Engineer: The target is ribonuclease VapC from an Actinomycetes bacterium: MKGLVLDASLALEWFSDAASPASLAKRALLDEHVVLVPHLWRFEVMNAVTVWLRRGAVTQAHASWLLTELLSLPFAVVEEGDPEAILGLAHEHRLTACDAAYLHVAMMSGEPLATLDRALHKAAIAVGVTCL

The starting binder is an antibody Fv: VH: EVQLQQSGPELVKPGASVKMSCKASGYDFIFRYMHWVKQKPGQGLEWIGFIFPFRGRAKYNEKFKGKATLTSDKSSSTAYMELSSLTSKDSAVYYCARSLGLSFILAYWGQGTTLTVSS VL: DVLMTQTPLSLPVSLGDQASISCRSSQSLLNNYGYNFLEWYLQKPGQSPKLLIYKASERASGVPDRFSGSGSGTDFTLKISRVEAEDLGVYYCFQTYYFPLTFGGGTKLEIK

Predicted starting complex, target first:
């Protein structure tokens, strides 16, 4: 099965009532790929659940259950690579360090990247990473 | 538009098992909780549990652990509840209900499945 | 388990009356951010329950403004300003703050 680096913002949108048709259509990629994510993905999940808790979308007990559900996804957590390389990508392509980490994982693994973030998409094309 | 279509009435003998279904349409089935609720004739509502179809993991009211088993089939967008070791106390109407977003607000309900357990 | 106590169990009214239904929880349903995890449902005869109020006071889509919810913490009230025939049925409160999720025992609204 082929690999895929998955942008956390895309994955977290699937849980939103406002998820776009474009984001939902990309969910099918999970059935065809082994998903790769950097370590920071876990913190992005924890942050999203924290925000949902603070905005009254979920309760503390619900948040704990949901956090376990999300962190138990069969995603391969991989090393992001050299911090200097990530910094270079972030600077050159005007990305956050977090977005650059996802791009760097895609570059090092040779796998495509799934994202709806316009800046990250452009950066991926510029460095020869296929976007799905 | 969101629709929840439940399977038809069941008449079963004590000691048997039954599996009822709730077919969902009009939304992304995988990322929404599906709840099950029991209502005995002339009585109130009892929450049984929910399933989150994404990984197929369920959360149960402790009272129904061992009695109810919640499953789902992503390809048919159908949630299932199996009730085992049936007794007359299991005779009730069973509802499926979909929560709103990530909340536990039960915004959409199926029409109910009537289960009668009789010797 | 959080016990949800509704009063009265039966509420006979005349059309046009104001109706008031109480729900008390054995634990506070108010979180640290000011949200109450309490809902109200109406089940008309022969029908599935229908959502009326969520977060104690927010009307669901399509619910007439004669329905209002109030209260916080452990004490909640549903009011119907002018009862209509279509409002008959059993009203349930429902808490979603603690597992297991629990319903109140119900209040039957009926015409005298």
């Amino acid at each position: 099965m082929k690999g895929l680096v998955l942008d956390a913002s895309l994955a977290l949108e699937w849980f939103s009532d406002a998820a776009s048709p474009a984001s939902l259509a990309k969910r099918a990629l999970l059935d065809e790929h082994v998903v790769l994510v950097p370590h920071l993905w876990r913190f992005e999940v924890m942050n999203a659940v924290t925000v949902w808790l603070r905005r009254g979308a979920v309760t503390q007990a619900h948040a704990s259950w949901l956090l376990t559900e999300l962190l138990s996804l069969p995603f391969a957590v991989v090393e992001e690579g050299d911090p200097e390389a990530i910094l270079g990508l972030a600077h050159e392509h005007r990305l956050t360090a977090c977005d650059a980490a996802y791009l760097h994982v895609a570059m090092m693994s040779g796998e495509p990247l799934a994202t709806l973030d316009r800046a990250l998409h452009k950066a991926a094309i510029a460095v020869g990473v296929t976007c799905l | 538009e969101v629709q929840l279509q439940q399977s038809g009435p069941e008449l079963v003998k004590p000691g048997a098992s039954v599996k009822m279904s709730c077919k969902a349409s009009g939304y992304d089935f995988i990322f929404r909780y599906m709840h099950w609720v029991k209502q005995k004739p002339g009585q109130g509502l009892e929450w049984i549990g929910f399933i989150f179809p994404f990984r197929g993991r369920a959360k149960y009211n402790e009272k129904f652990k061992g009695k109810a088993t919640l499953t789902s089939d992503k390809s048919s967008s159908t949630a299932y509840m199996e009730l085992s070791s049936l007794t007359s106390k299991d005779s009730a109407v069973y509802y499926c209900a979909r929560s709103l977003g990530l909340s536990f607000i039960l915004a959409y309900w199926g029409q109910g499945t009537t289960l009668t357990v009789s010797s | 388990d959080v016990l949800m106590t509704q009063t009265p169990l039966s509420l006979p009214v005349s059309l046009g009356d104001q109706a008031s239904i109480s729900c008390r929880s054995s634990q506070s349903l108010l979180n640290n951010y000011g949200y109450n995890f309490l809902e109200w449902y109406l089940q008309k005869p022969g029908q599935s329950p229908k959502l009326l109020i969520y977060k104690a006071s927010e009307r669901a889509s399509g619910v007439p403004d004669r329905f209002s919810g109030s209260g916080s913490g452990t004490d909640f009230t549903l009011k119907i300003s002018r009862v209509e025939a279509e409002d008959l049925g059993v009203y349930y409160c429902f808490q979603t703050y603690y597992f297991p999720l629990t319903f109140g025992g119900g209040t039957k609204l009926e015409i005298k």

Where does it sit?

Analyst: VH covers a largely helical surface around F15, W65 and E69, reaching D17 and R27. VL meets the stretch from L53 to H62. Binder residues are labelled VH or VL and numbered sequentially along each chain; unlabelled residues are the target's. However plausible, all structures and outcomes here are computed, not measured.

Engineer: VH L102 packs on F15, W52 and L66, and VL F99 on A61 and H62. Could VH L102→W + VL F99→Y cost the binder some grip?

Analyst: Yes, the predicted grip loosens, so the starting design remains the parent, our best so far. The tryptophan adds V58, and the tyrosine hydrogen-bonds to H62, but the backbone bond from VH 102 to H62 goes. Tryptophan may be too bulky here, though either swap could be responsible.

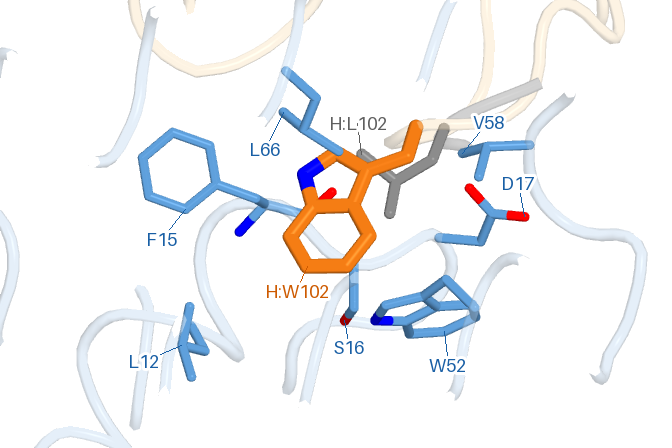
VH L102→W near F15, W52, V58 and L66, with the old side chain gray, the new one orange and target residues blue. Throughout, dashed lines are the polar contacts of just the one model drawn; some don't hold up in repeat predictions, and the text doesn't count them.

Engineer: VH Y33 hydrogen-bonds to H62 and rests on W65, while VL Y33 lies against L53 and R54. Is VH Y33→S + VL Y33→I an improvement or a regression?

Analyst: A large predicted regression. The binder has no reliable modelled placement, so new contacts cannot be read. Removing both rings probably takes away too much support.

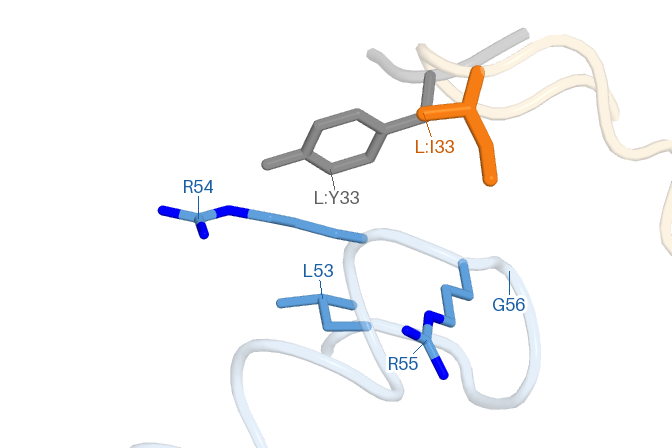
VL Y33→I beside L53, R54, R55 and G56.

Engineer: VH I30 leans on R27, and VH L102 sits against F15, W52 and L66. Would VH I30→E + VH L102→V hurt the grip?

Analyst: No, it is expected to improve it, and this becomes the parent. The glutamate forms a salt bridge with R27. The valine keeps the hydrophobic contacts, adds V58 and makes backbone hydrogen bonds to F15 and D17. A compact side chain may let the loop settle closer, although the new charge pair could also contribute.

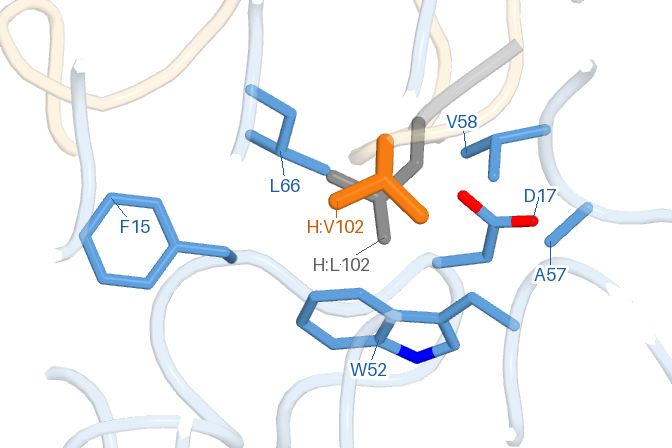
VH L102→V among F15, D17, W52, V58 and L66.

Engineer: VH R32 hydrogen-bonds to the backbone of W14 and S16, and VH F104 packs on H62. Is VH R32→K + VH F104→L harmful or helpful?

Analyst: Harmful, by prediction. The lysine keeps only the W14 bond, while the leucine still touches H62. Nearby, VH L100 leaves D17 and VH S103 leaves A57. These losses may explain the result in this parent without ruling out either residue.

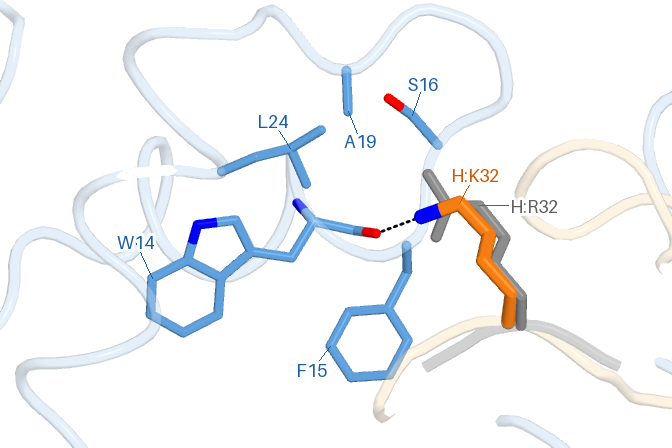
VH R32→K near W14, F15 and S16.

Engineer: VH Y33 holds H62 and W65, and VL Y35 lies along R55 and G56. Is VH Y33→P + VL Y35→D likely to harm binding?

Analyst: Yes, it is predicted to. The proline makes no lasting contact, and the aspartate touches only G56, forming no salt bridge with R55. Both positions seem to need a tyrosine's reach.

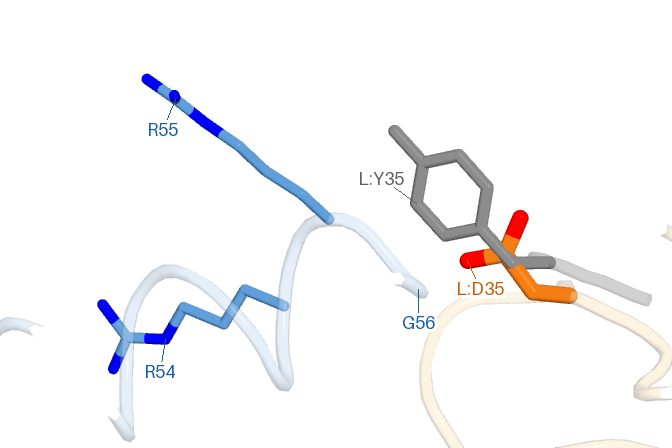
VL Y35→D beside R54, R55 and G56.

Engineer: VL F37 covers G56, V58 and T59. VL K55 touches G56 and hydrogen-bonds to the backbone of R55. Could VL F37→Y + VL K55→R cost some grip?

Analyst: Yes, the modelled grip loosens. The tyrosine keeps the packing and adds a bond to the V58 backbone, while the arginine trades the lysine's contacts for a salt bridge with D17. Perhaps holding the G56 loop matters more than those polar gains.

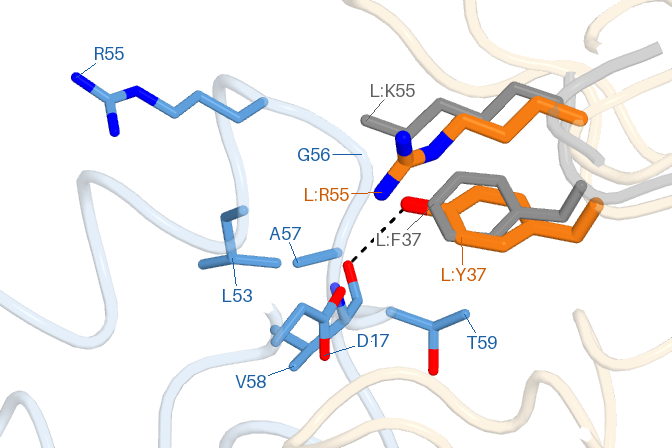
VL F37→Y + VL K55→R with D17, R55, G56, V58 and T59.

Engineer: VH G101 bonds to D17 through its backbone, VH F104 packs on H62, and VL N31 grazes L53 and G56. Is VH G101→D + VH F104→L + VL N31→D an improvement or a regression?

Analyst: A predicted improvement, and all three carry forward. VH D101 keeps the backbone bond, packs on D17 and adds a bond to its backbone, despite their like charges. VH L104 retains H62, and VL D31 only brushes L53. The extra hold on D17 may outweigh the repulsion, but no swap is tested alone.

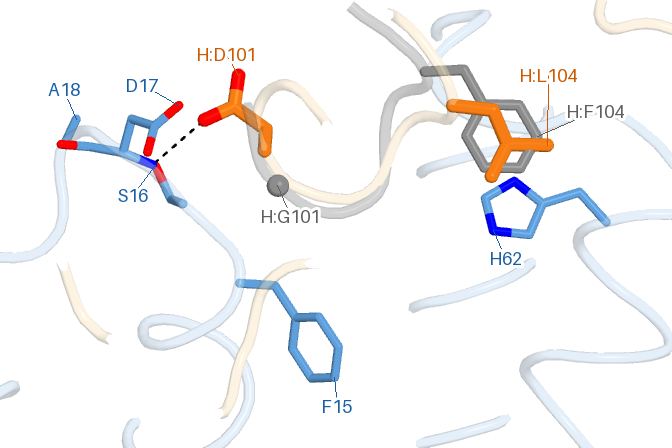
VH G101→D + VH F104→L with S16, D17, A18 and H62.

Engineer: VH F50 rests on W65. VL Y35 packs on R55 and G56 and bonds to the backbone of R54 and R55. Would VH F50→E + VL Y35→F hurt the grip?

Analyst: Yes, it should weaken computed binding. The glutamate hardly reaches W65, and VH Y33 shifts off H62. The phenylalanine keeps the packing but has no hydroxyl for the backbone bonds. Either loss could account for the drop.

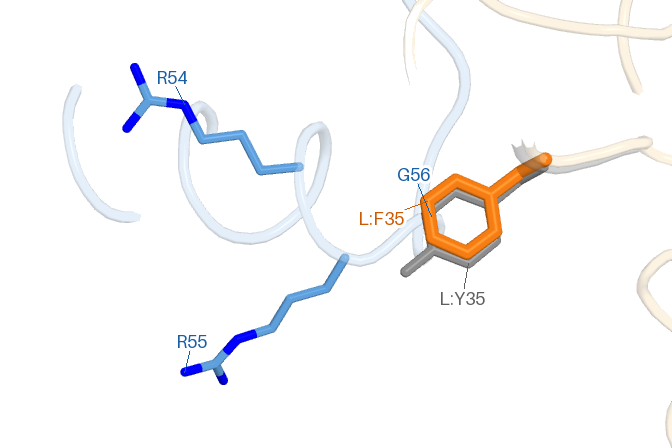
VL Y35→F beside R54, R55 and G56.

Engineer: VH D101 holds D17, and VL Y35 holds the R54 to G56 stretch. Is VH D101→N + VL Y35→R harmful or helpful?

Analyst: Very harmful in the prediction. The asparagine removes the like charge but loses a hydrogen bond to D17, and VH R32 lets go of F15 and S16. The arginine bonds to the backbone from L53 to R55 but stops packing on R55. A positive charge may sit poorly beside two target arginines.

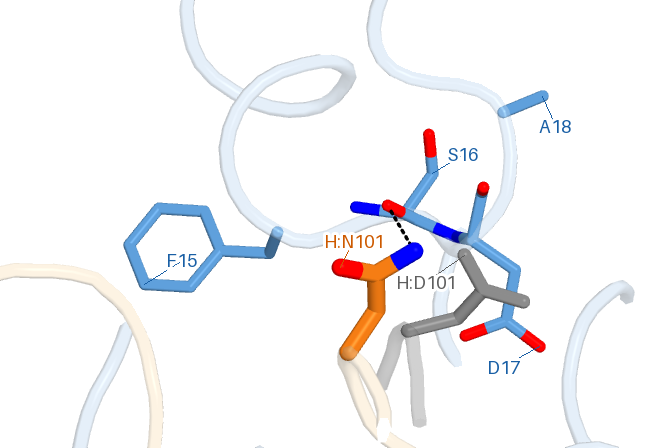
VH D101→N near F15, S16, D17 and A18.

Engineer: VH E30 pairs with R27, VH Y33 holds H62 and W65, and VH V102 nestles against F15, W52 and V58. Is VH E30→I + VH Y33→F + VH V102→W likely to harm binding?

Analyst: Yes, the expected harm is large. The isoleucine touches R27 without a salt bridge, and the phenylalanine keeps W65 but loses H62. The tryptophan gives up V58 and the F15 backbone bond, reaching S16 and A57 instead. The missing hydroxyl and the added bulk are both plausible causes.

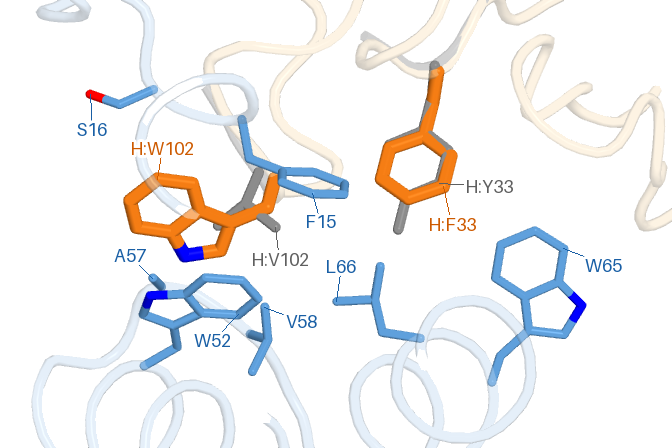
VH V102→W + VH Y33→F with F15, W52, V58 and W65.

Engineer: VH E30 pairs with R27 but lies near the target's acidic D31. VH R32 bonds to the backbone of W14 and S16 and forms a salt bridge with D17. Could VH E30→A + VH R32→K cost some grip?

Analyst: No, the predicted grip tightens, giving a new parent. The alanine still touches R27, without the like charge beside D31, which may repay the lost salt bridge. The lysine pairs with D17 and bonds to the backbone of F15 and S16. The same lysine swap appears in an earlier, weaker variant, so its effect may depend on its neighbours.

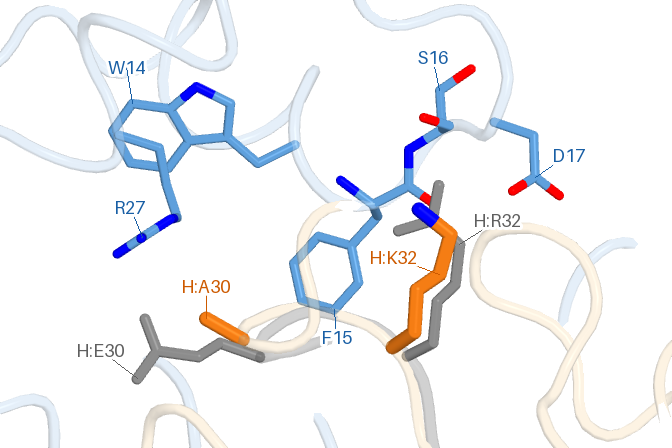
VH R32→K + VH E30→A with F15, S16, D17 and R27.

Engineer: VH F50 packs on W65, VL T96 skims T59, and VL F99 covers A61 and H62. Is VH F50→M + VL T96→M + VL F99→L an improvement or a regression?

Analyst: A steep regression in the model. The methionines keep roughly the old contacts, but the leucine moves over to W65. VH Y33 loses its bond to H62, and VH K32 its salt bridge. The two rings may brace the area around H62 better than flexible side chains do.

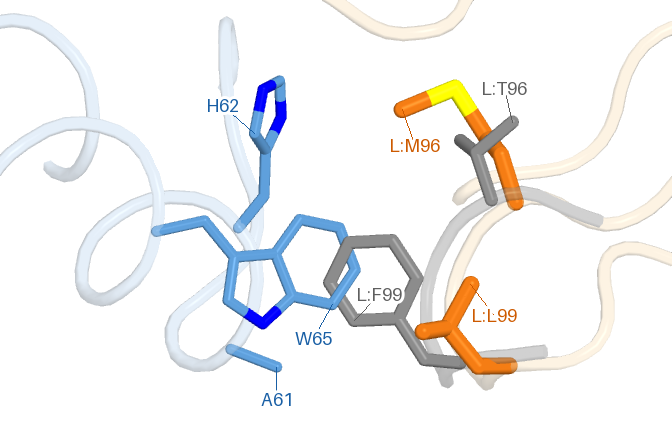
VL F99→L + VL T96→M with A61, H62 and W65.

Engineer: VH Y33 holds H62 and W65, VH F54 covers L30, L73 and F75, and VH A58 is barely in reach of W65. Would VH Y33→Q + VH F54→S + VH A58→N hurt the grip?

Analyst: Yes, predicted binding weakens sharply. The glutamine keeps the H62 hydrogen bond but none of the packing, the serine leaves the hydrophobic patch uncovered, and the asparagine stays marginal. VH R55 also loses its salt bridge with E69. Lost aromatic packing is the likely cause.

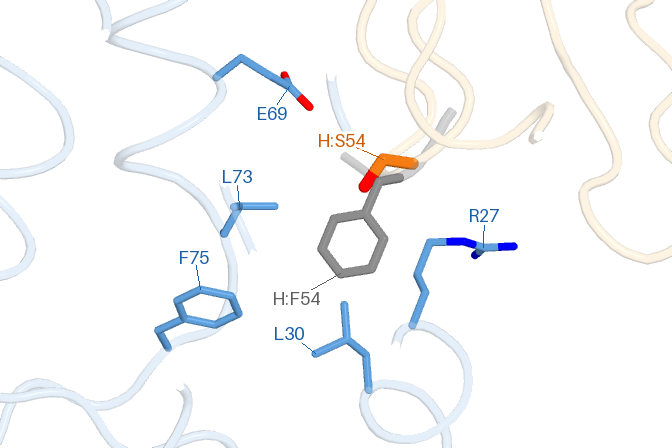
VH F54→S near L30, E69, L73 and F75.

Engineer: VH F52 spans F15, W65 and E69, and VL F99 rests on A61 and H62. Is VH F52→S + VL F99→L harmful or helpful?

Analyst: Strongly harmful, as computed. The serine only hydrogen-bonds to E69, the leucine finds no stable partner, and the VH R55 salt bridge disappears. One small polar contact apparently cannot replace two rings.

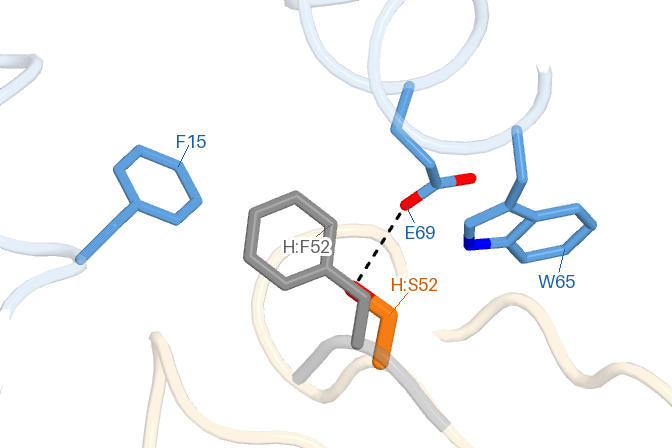
VH F52→S with F15, W65 and E69.

Engineer: VH F52 packs on F15, W65 and E69, and VH R98 forms a salt bridge with D17. Is VH F52→H + VH R98→Y likely to harm binding?

Analyst: Yes, the predicted loss is large. The histidine keeps only F15, and the tyrosine has no consistent contact. VH K32 also leaves D17, stripping it of both positive partners. That and the thinner packing probably share the blame.

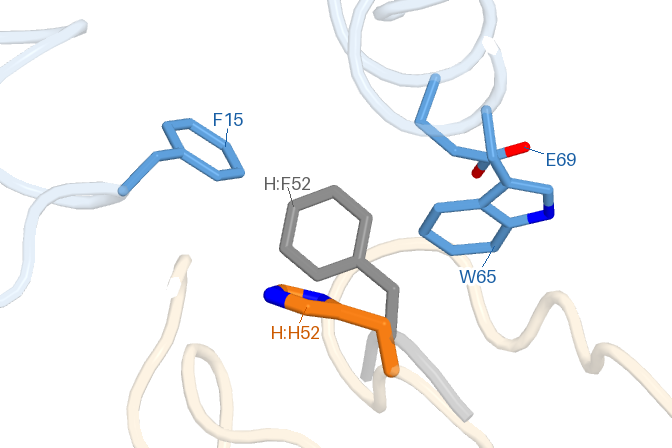
VH F52→H with F15, W65 and E69.

Engineer: Which design comes out best overall?

Analyst: The parent carrying VH I30→A + VH R32→K + VH G101→D + VH L102→V + VH F104→L + VL N31→D. It is predicted to bind far better than the start, with a confidently modelled interface: VH: EVQLQQSGPELVKPGASVKMSCKASGYDFAFKYMHWVKQKPGQGLEWIGFIFPFRGRAKYNEKFKGKATLTSDKSSSTAYMELSSLTSKDSAVYYCARSLDVSLILAYWGQGTTLTVSS VL: DVLMTQTPLSLPVSLGDQASISCRSSQSLLDNYGYNFLEWYLQKPGQSPKLLIYKASERASGVPDRFSGSGSGTDFTLKISRVEAEDLGVYYCFQTYYFPLTFGGGTKLEIK

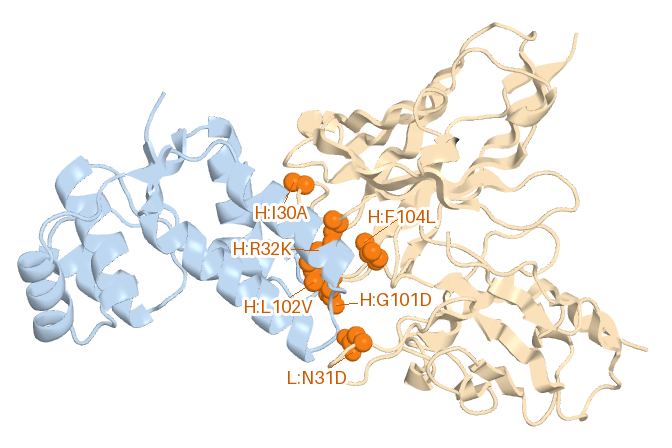
The final complex, with the target pale blue, the binder pale orange and side chains that differ from the start as orange spheres.

Engineer: What does this target want from a binder?

Analyst: The predictions favor aromatic cover: phenylalanines at VH 31, 50, 52 and 54 over F15, W65 and the L73 patch, and at VL 37 and 99 over V58 and H62. Tyrosine suits VH 33 and VL 35, where it both packs and hydrogen-bonds, and VL Y33 covers L53 and R54. Small hydrophobic residues suit VH 102 and VH 30.

They also favor positive partners for the target's acids: VH K32 and VH R98 at D17, and VH R55 and VH R57 at E69. VH D101 adds hydrogen bonds to D17, and VH D28 pairs with R27.

Since every variant combines swaps, individual preferences remain inferences. The pattern argues against tryptophan at VH 102, removing the tyrosine hydroxyls at VH 33 and VL 35, stripping positive charge from around D17, and trading the main aromatic contacts for small or polar side chains.